Interviewer: The site features a tryptophan at the start of a helix. What protein is it on, and what binds there?

Designer: The target is a CoA-binding protein from Actinomycetes, possibly just one domain, and the candidate binder is a nanobody. Structures and outcomes alike are computed, not measured, with each effect drawn from comparing predicted interfaces.

Interviewer: Here is the target: MIFSDPASVAVVGASDDPAKWGHWLARGALTGRDRRAVHLVNRGGGSVLSHPTVRSLSELAEAPELVVLAVPAAHVPAVVDEALAVGVRGFVGIPSGIDDRVIGRIREAGARLLGPNCLGVFDAATS

And the starting nanobody: QVQLVESGGGLVQAGGSLRLSCAASGRSDSFFLAGWFRQAPGKEREFVAVVFWSSGSTDYAHSVKGRFTISRDNAKNTVYLQMNSLKPEDTAVYYCAVLARTSGDLFYGYWGQGTQVTVSS

Structure prediction before any mutation:
Amino acid sequence: MIFSDPASVAVVGASDDPAKWGHWLARGALTGRDRRAVHLVNRGGGSVLSHPTVRSLSELAEAPELVVLAVPAAHVPAVVDEALAVGVRGFVGIPSGIDDRVIGRIREAGARLLGPNCLGVFDAATS
Amino acid sequence: QVQLVESGGGLVQAGGSLRLSCAASGRSDSFFLAGWFRQAPGKEREFVAVVFWSSGSTDYAHSVKGRFTISRDNAKNTVYLQMNSLKPEDTAVYYCAVLARTSGDLFYGYWGQGTQVTVSS
Repeated sequence: MIFSDPASVAVVGASDDPAKWGHWLARGALTGRDRRAVHLVNRGGGSVLSHPTVRSLSELAEAPELVVLAVPAAHVPAVVDEALAVGVRGFVGIPSGIDDRVIGRIREAGARLLGPNCLGVFDAATS
Repeated sequence: QVQLVESGGGLVQAGGSLRLSCAASGRSDSFFLAGWFRQAPGKEREFVAVVFWSSGSTDYAHSVKGRFTISRDNAKNTVYLQMNSLKPEDTAVYYCAVLARTSGDLFYGYWGQGTQVTVSS
């Protein structure tokens, strides 16, 4: 249950494009910003939903407790490597087709790919 | 695995109404959000409507707000799009989409095959 109420969350792949899951996940996360730190990550920079972005997780002063992987599966390995390097311990994977070797690397680093309670974070943030 | 089957499309005159349905296999407690998207020939897919499964919160593209209503039925594991006051500009293939966990700790996005809506003047 520790990740059902994280102190910080980063949505990697946040987007202003409503055709992408990263848009809706960022909107859900931002509604909870009075309860936790919310970071939006977009390699293009600028703003998403009028909220500032960072271009990578390494730009954050502290590792977020939870990283939401809202990027295409092809980009997930690099994002996971960066996240593990800065000390991230929790992941929510969004795309299908994430390579089993990447999942294995998360586990080998002592990090977790989160289970059923992840929905509580986004549900609370959107309501 | 989640499978999505859309129905309810067809030909309708401008000003008319249609109700689209999307039956989803899988458990409703694994659904995070569901939505409708559409694609007209030669255009990019565009957002129409979304519902967050647990809270019931909804949102809409500006072009359909006030005319379209998204809803879901937990008991039937089904997403609906009620389309009123239809315009020729609404002509498109409409796709149901769901973000869901089916097994393990991962969420996956699923798309239906689409249903054609044609609005004649």

How do they meet?

Designer: Numbering runs sequentially along each chain, with no antibody scheme. That target tryptophan, Trp21, meets the binder's Leu33, Ala97 and Leu99. Nearby, target Trp24 meets the framework and CDR2, while CDR3 reaches along the target's Val92 to Ser96.

Interviewer: True or false: Ser30Ile + Leu33Glu would favor binding.

Designer: False; it is predicted to disfavor binding. In CDR1, Ser30 only grazes target Leu119, while Leu33 rests on target Trp21. The variant has no reliable pose, so its contacts are unknown. A charge replacing that nonpolar contact may be costly, but the replacements aren't tested separately.

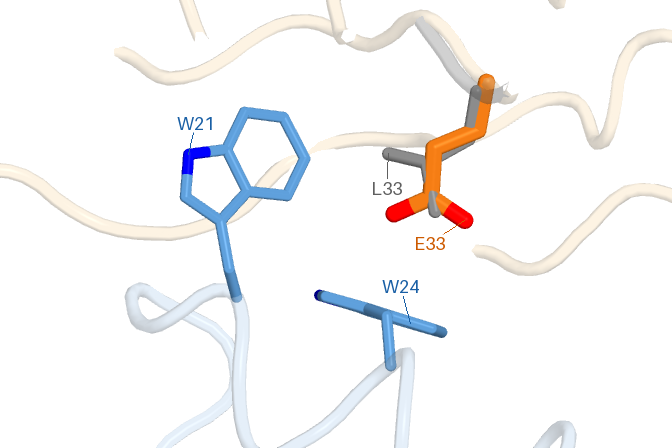
Leu33Glu, overlaid on the earlier design's pose, beside target Trp21 and Trp24, with the old side chain gray, the new orange and target residues blue. Dashes in these pictures mark polar contacts in a single prediction; a bond that most other predictions lack is treated as absent in the text.

Interviewer: Rate Phe32Leu + Ala97Tyr: helps, hurts, or neutral?

Designer: It hurts, in the prediction. Phe32 in CDR1 covers target Leu25, Leu119 and Phe122, and Ala97 in CDR3 sits against target Trp21. Again the pose is uncertain. Leucine may underfill the first spot, or tyrosine overcrowd the second.

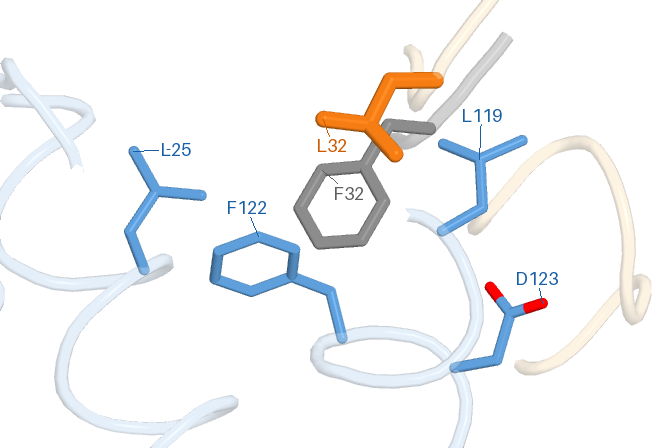
Phe32Leu beside target Leu25, Leu119, Phe122 and Asp123.

Interviewer: Is Phe52Thr + Leu106Ser tolerated without loss of affinity?

Designer: No, predicted affinity falls. Phe52 in CDR2 brushes target Trp24, and Leu106 in CDR3 lies on target Gly93 and Leu113. Both replacements shrink the side chain, perhaps giving up useful surface, but no dependable pose shows that.

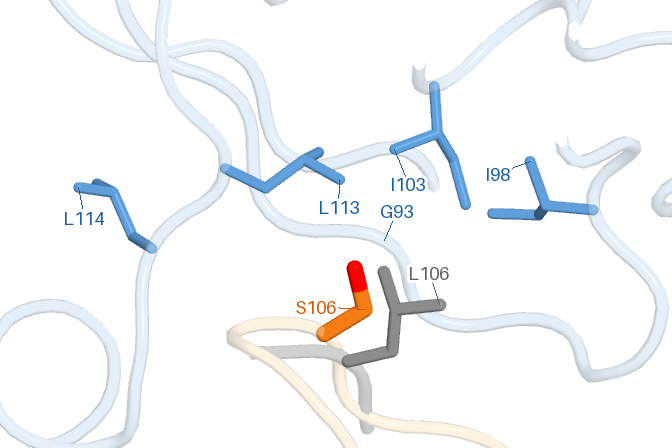
Leu106Ser beside target Gly93, Leu113 and Leu114.

Interviewer: Evaluate the effect of Leu106Gln + Phe107Met.

Designer: Predicted affinity increases, making this the current lead. Gln106 only skims the target, so leucine isn't essential there. Phe107 lay on target Val92 and Leu119, with a backbone hydrogen bond to Gly93; Met107 lies on Ile94 and Leu119. Binder Asp105 gains a backbone hydrogen bond with target Gly115, and binder Phe32 and Leu99 extend their contacts. Flexible methionine may let CDR3 settle differently, though the credit belongs to the pair.

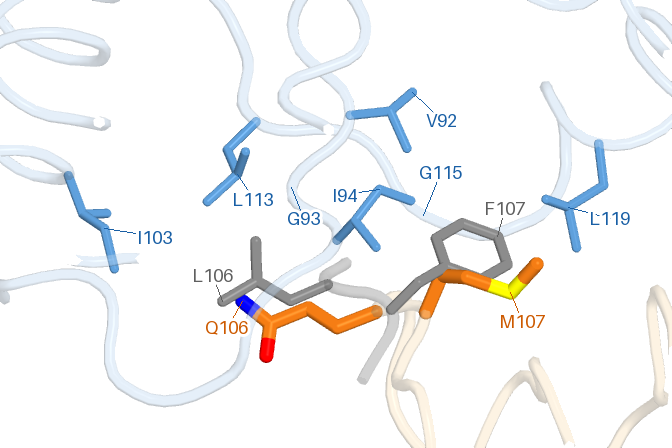
Leu106Gln + Phe107Met beside target Gly93, Ile94, Leu113 and Leu119.

Interviewer: Does Leu33Val + Arg101Ile loosen the binder's hold?

Designer: No, the modelled hold becomes firmer, and both carry forward. Val33 keeps target Trp21 but gives up Trp24. In CDR3, Arg101 touched target Pro116, whereas Ile101 meets Leu119, plausibly a good match for a nonpolar side chain. Binder Ser30 picks up Pro116, although Met107 loses Leu119 and Phe32 loses target Asp123.

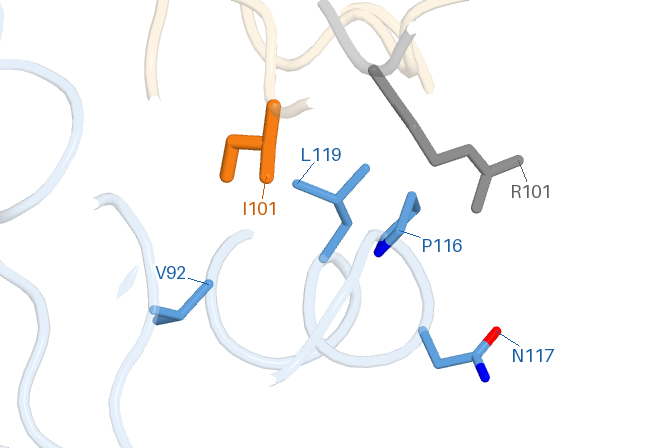
Arg101Ile beside target Pro116 and Leu119.

Interviewer: Is Val33Met + Ala97Phe a poorer binder than the current lead?

Designer: Yes, far poorer by prediction, with no trustworthy pose. Val33 and Ala97 both contact target Trp21, and both replacements are larger. With the earlier tyrosine at 97, this suggests little spare room around that ring.

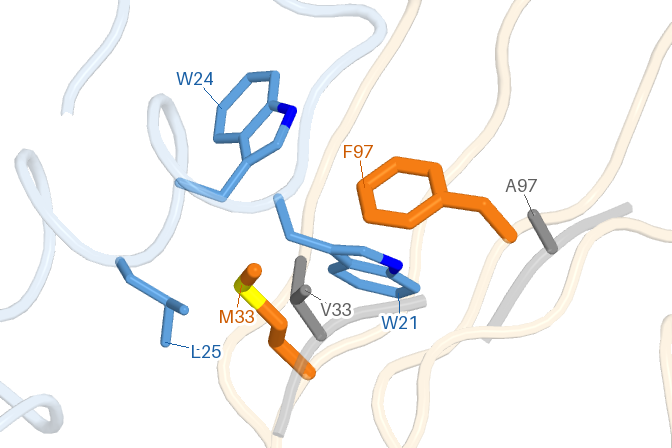
Val33Met + Ala97Phe beside target Trp21, Trp24 and Leu25.

Interviewer: True or false: Ser54Arg + Asp105Tyr would favor binding.

Designer: True, and the predicted gain is large, so this becomes the current lead. In CDR2, Ser54 by now just grazes target Asp123; Arg54 makes a backbone hydrogen bond to it, and binder Phe52 also reaches it. Asp105 lay against target Leu114 and Gly115, while Tyr105 covers Ile94, Ile103 and Leu113. An aromatic ring probably suits that hydrophobic cluster better than a carboxylate would.

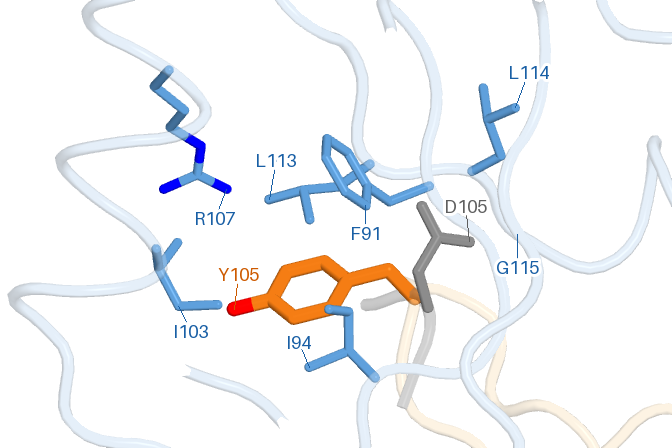
Asp105Tyr beside target Ile94, Ile103, Leu113, Leu114 and Gly115.

Interviewer: How would you rate Ser55Tyr + Gly109Tyr?

Designer: It hurts badly in the model. Ser55 in CDR2 hydrogen-bonds to target Asp123 through backbone and side chain; Tyr55 merely leans on Asp123 and Ala125. In CDR3, Tyr109 presses on target Trp21, which glycine hardly reached, and binder Phe32 loses target Trp24. The added bulk apparently cannot repay the lost bonds.

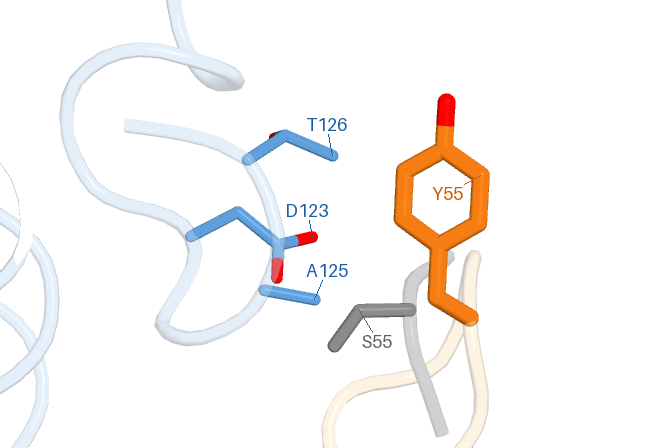
Ser55Tyr beside target Asp123, Ala125 and Thr126.

Interviewer: Is Tyr105Asp + Tyr108Ser tolerated?

Designer: No, much predicted affinity is lost. Asp105 gives up the target's hydrophobic cluster, only brushing Leu113 to Gly115. Ser108 scarcely reaches target Ser96, where tyrosine rested. Binder Met107 and Trp111 also lose target Leu25 and Trp21, respectively. This supports a ring at 105, though 108 changes too.

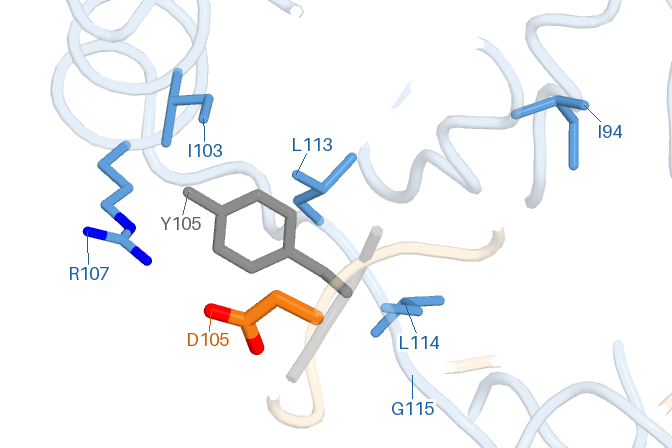
Tyr105Asp beside target Ile94, Ile103 and Leu113.

Interviewer: Evaluate Val50Pro + Arg54His.

Designer: Computed affinity decreases sharply. Yet Pro50 still meets target Trp24, and His54 keeps the backbone bond to Asp123, so their own contacts don't explain it. Binder Phe52 loses target Arg27, and Trp111 loses Trp21. Proline may distort the strand entering CDR2.

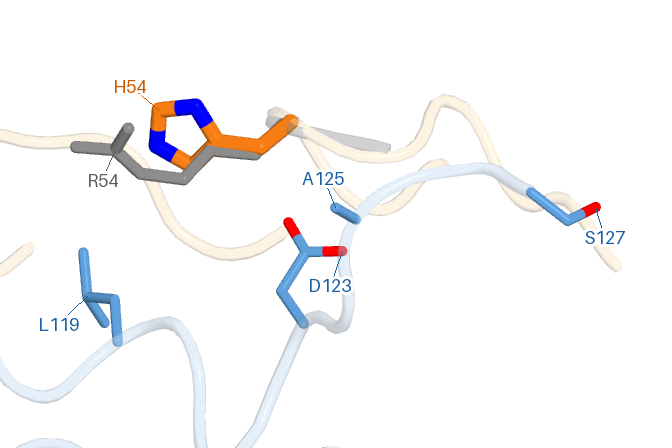
Arg54His beside target Asp123 and Ala125.

Interviewer: Does Asp59Ile + Leu99Phe reduce the hold?

Designer: Yes, the predicted hold weakens. In CDR2, Ile59 touches target Trp24 and Arg27 but cannot keep aspartate's salt bridge with Arg27. Phe99 retains target Trp21 and trades Leu25 for Lys20 and Trp24. Neighboring contacts shuffle, and binder Arg54 loses its bond to Asp123. Either the missing charge or the larger ring could be responsible.

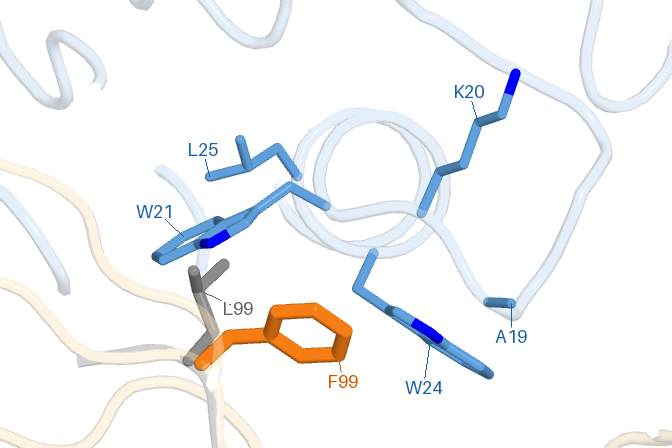
Leu99Phe beside target Lys20, Trp21, Trp24 and Leu25.

Interviewer: Is Phe32Tyr + Ile101Ser a poorer binder?

Designer: Yes, it is expected to be much poorer. Phe32 spans target Trp24, Leu25, Leu119, Phe122 and Asp123; Tyr32 keeps only Leu119. Ile101 covers target Gly115, Pro116 and Leu119; Ser101 keeps only Pro116. Binder Met107 also loses a backbone bond with target Ile94. Both replacements bring hydroxyls to largely nonpolar surface, a likely mismatch.

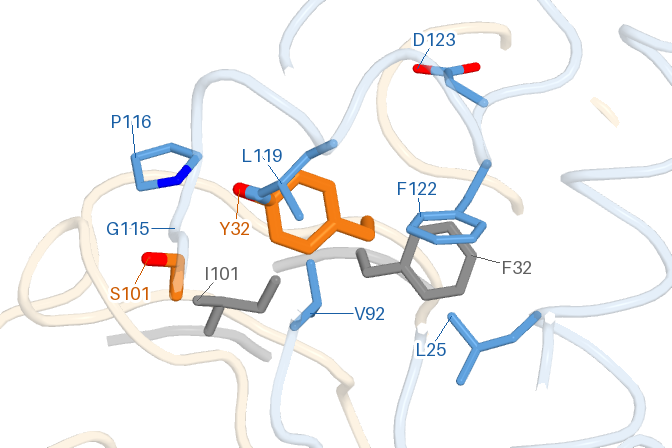
Phe32Tyr + Ile101Ser beside target Leu25, Pro116, Leu119 and Phe122.

Interviewer: True or false: Val98Leu + Tyr105Ile would favor binding.

Designer: False; the prediction is weaker binding. Position 98 in CDR3 hardly meets target Trp21 either way. Ile105 keeps target Leu113 but loses Ile94 and Ile103, suggesting that this position needs reach as well as hydrophobicity.

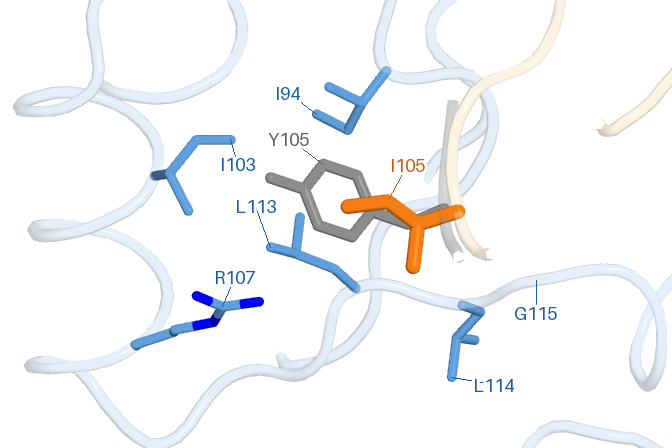
Tyr105Ile beside target Ile94, Ile103 and Leu113.

Interviewer: Does Phe52His + Ile101Leu help, hurt, or neither?

Designer: It hurts considerably, as modelled. Phe52 lies on target Trp24, Arg27 and Asp123, whereas His52 only skims Trp24 and Gly28. Leu101 keeps the same partners as isoleucine. That points toward the smaller, more polar ring at 52, though leucine's different shape may also matter.

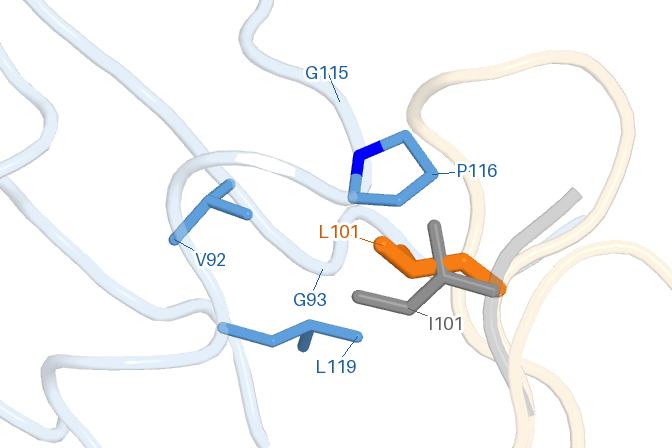
Ile101Leu beside target Gly115, Pro116 and Leu119.

Interviewer: Is Ser30Thr + Ser57Arg tolerated?

Designer: Yes, with predicted affinity about unchanged, so the current lead stays. Thr30 keeps target Pro116 and adds Leu119. In CDR2, Ser57 grazed target Arg27, while Arg57 forms a salt bridge with Asp123 and a hydrogen bond to Ala124's backbone. Binder Trp111 loses target Trp21 in this round. The extra contacts bring no evident net gain.

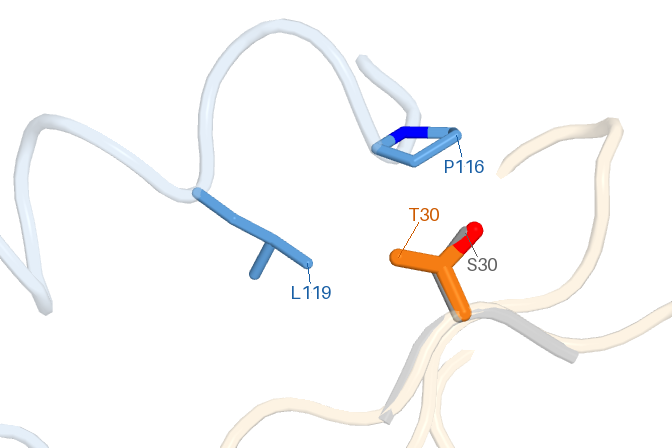
Ser30Thr beside target Pro116 and Leu119.

Interviewer: Which design comes out best?

Designer: The one carrying Leu33Val + Ser54Arg + Arg101Ile + Asp105Tyr + Leu106Gln + Phe107Met. Its interface is confidently modelled, and it is predicted to bind far better than the start: QVQLVESGGGLVQAGGSLRLSCAASGRSDSFFVAGWFRQAPGKEREFVAVVFWRSGSTDYAHSVKGRFTISRDNAKNTVYLQMNSLKPEDTAVYYCAVLAITSGYQMYGYWGQGTQVTVSS

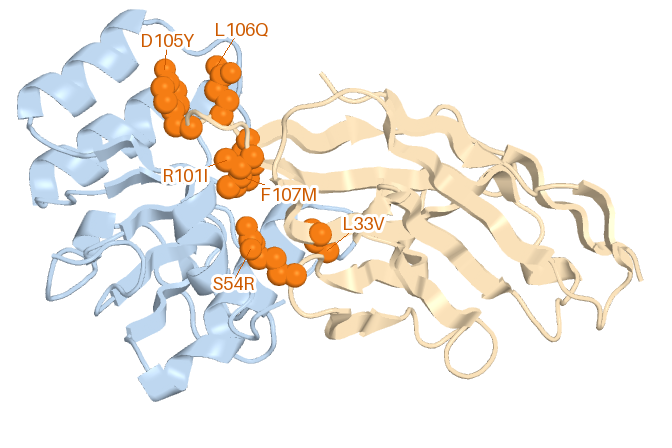
The final complex, with the target pale blue, the binder pale orange and side chains that differ from the start as orange spheres.

Interviewer: What does this target want from a binder?

Designer: The predictions favor fitted nonpolar side chains, with the caution that replacements always come in pairs. Around target Trp21, that means compact Val33 and Ala97 alongside Leu99. Phe32 and Ile101 cover the target's Leu119 region, while Phe47, Val50 and Phe52 meet Trp24. CDR3 does best with a broad ring at 105 over target Ile94, Ile103 and Leu113, supported by Met107 and Tyr108. The favored polar anchors are Asp59 against target Arg27, and Arg54 and Ser55 bonding to Asp123.

The predictions argue against bulk or charge beside target Trp21, hydroxyls at binder positions 32 and 101, proline at 50, smaller side chains at 52 or 105, and trading the polar anchors for hydrophobic contact.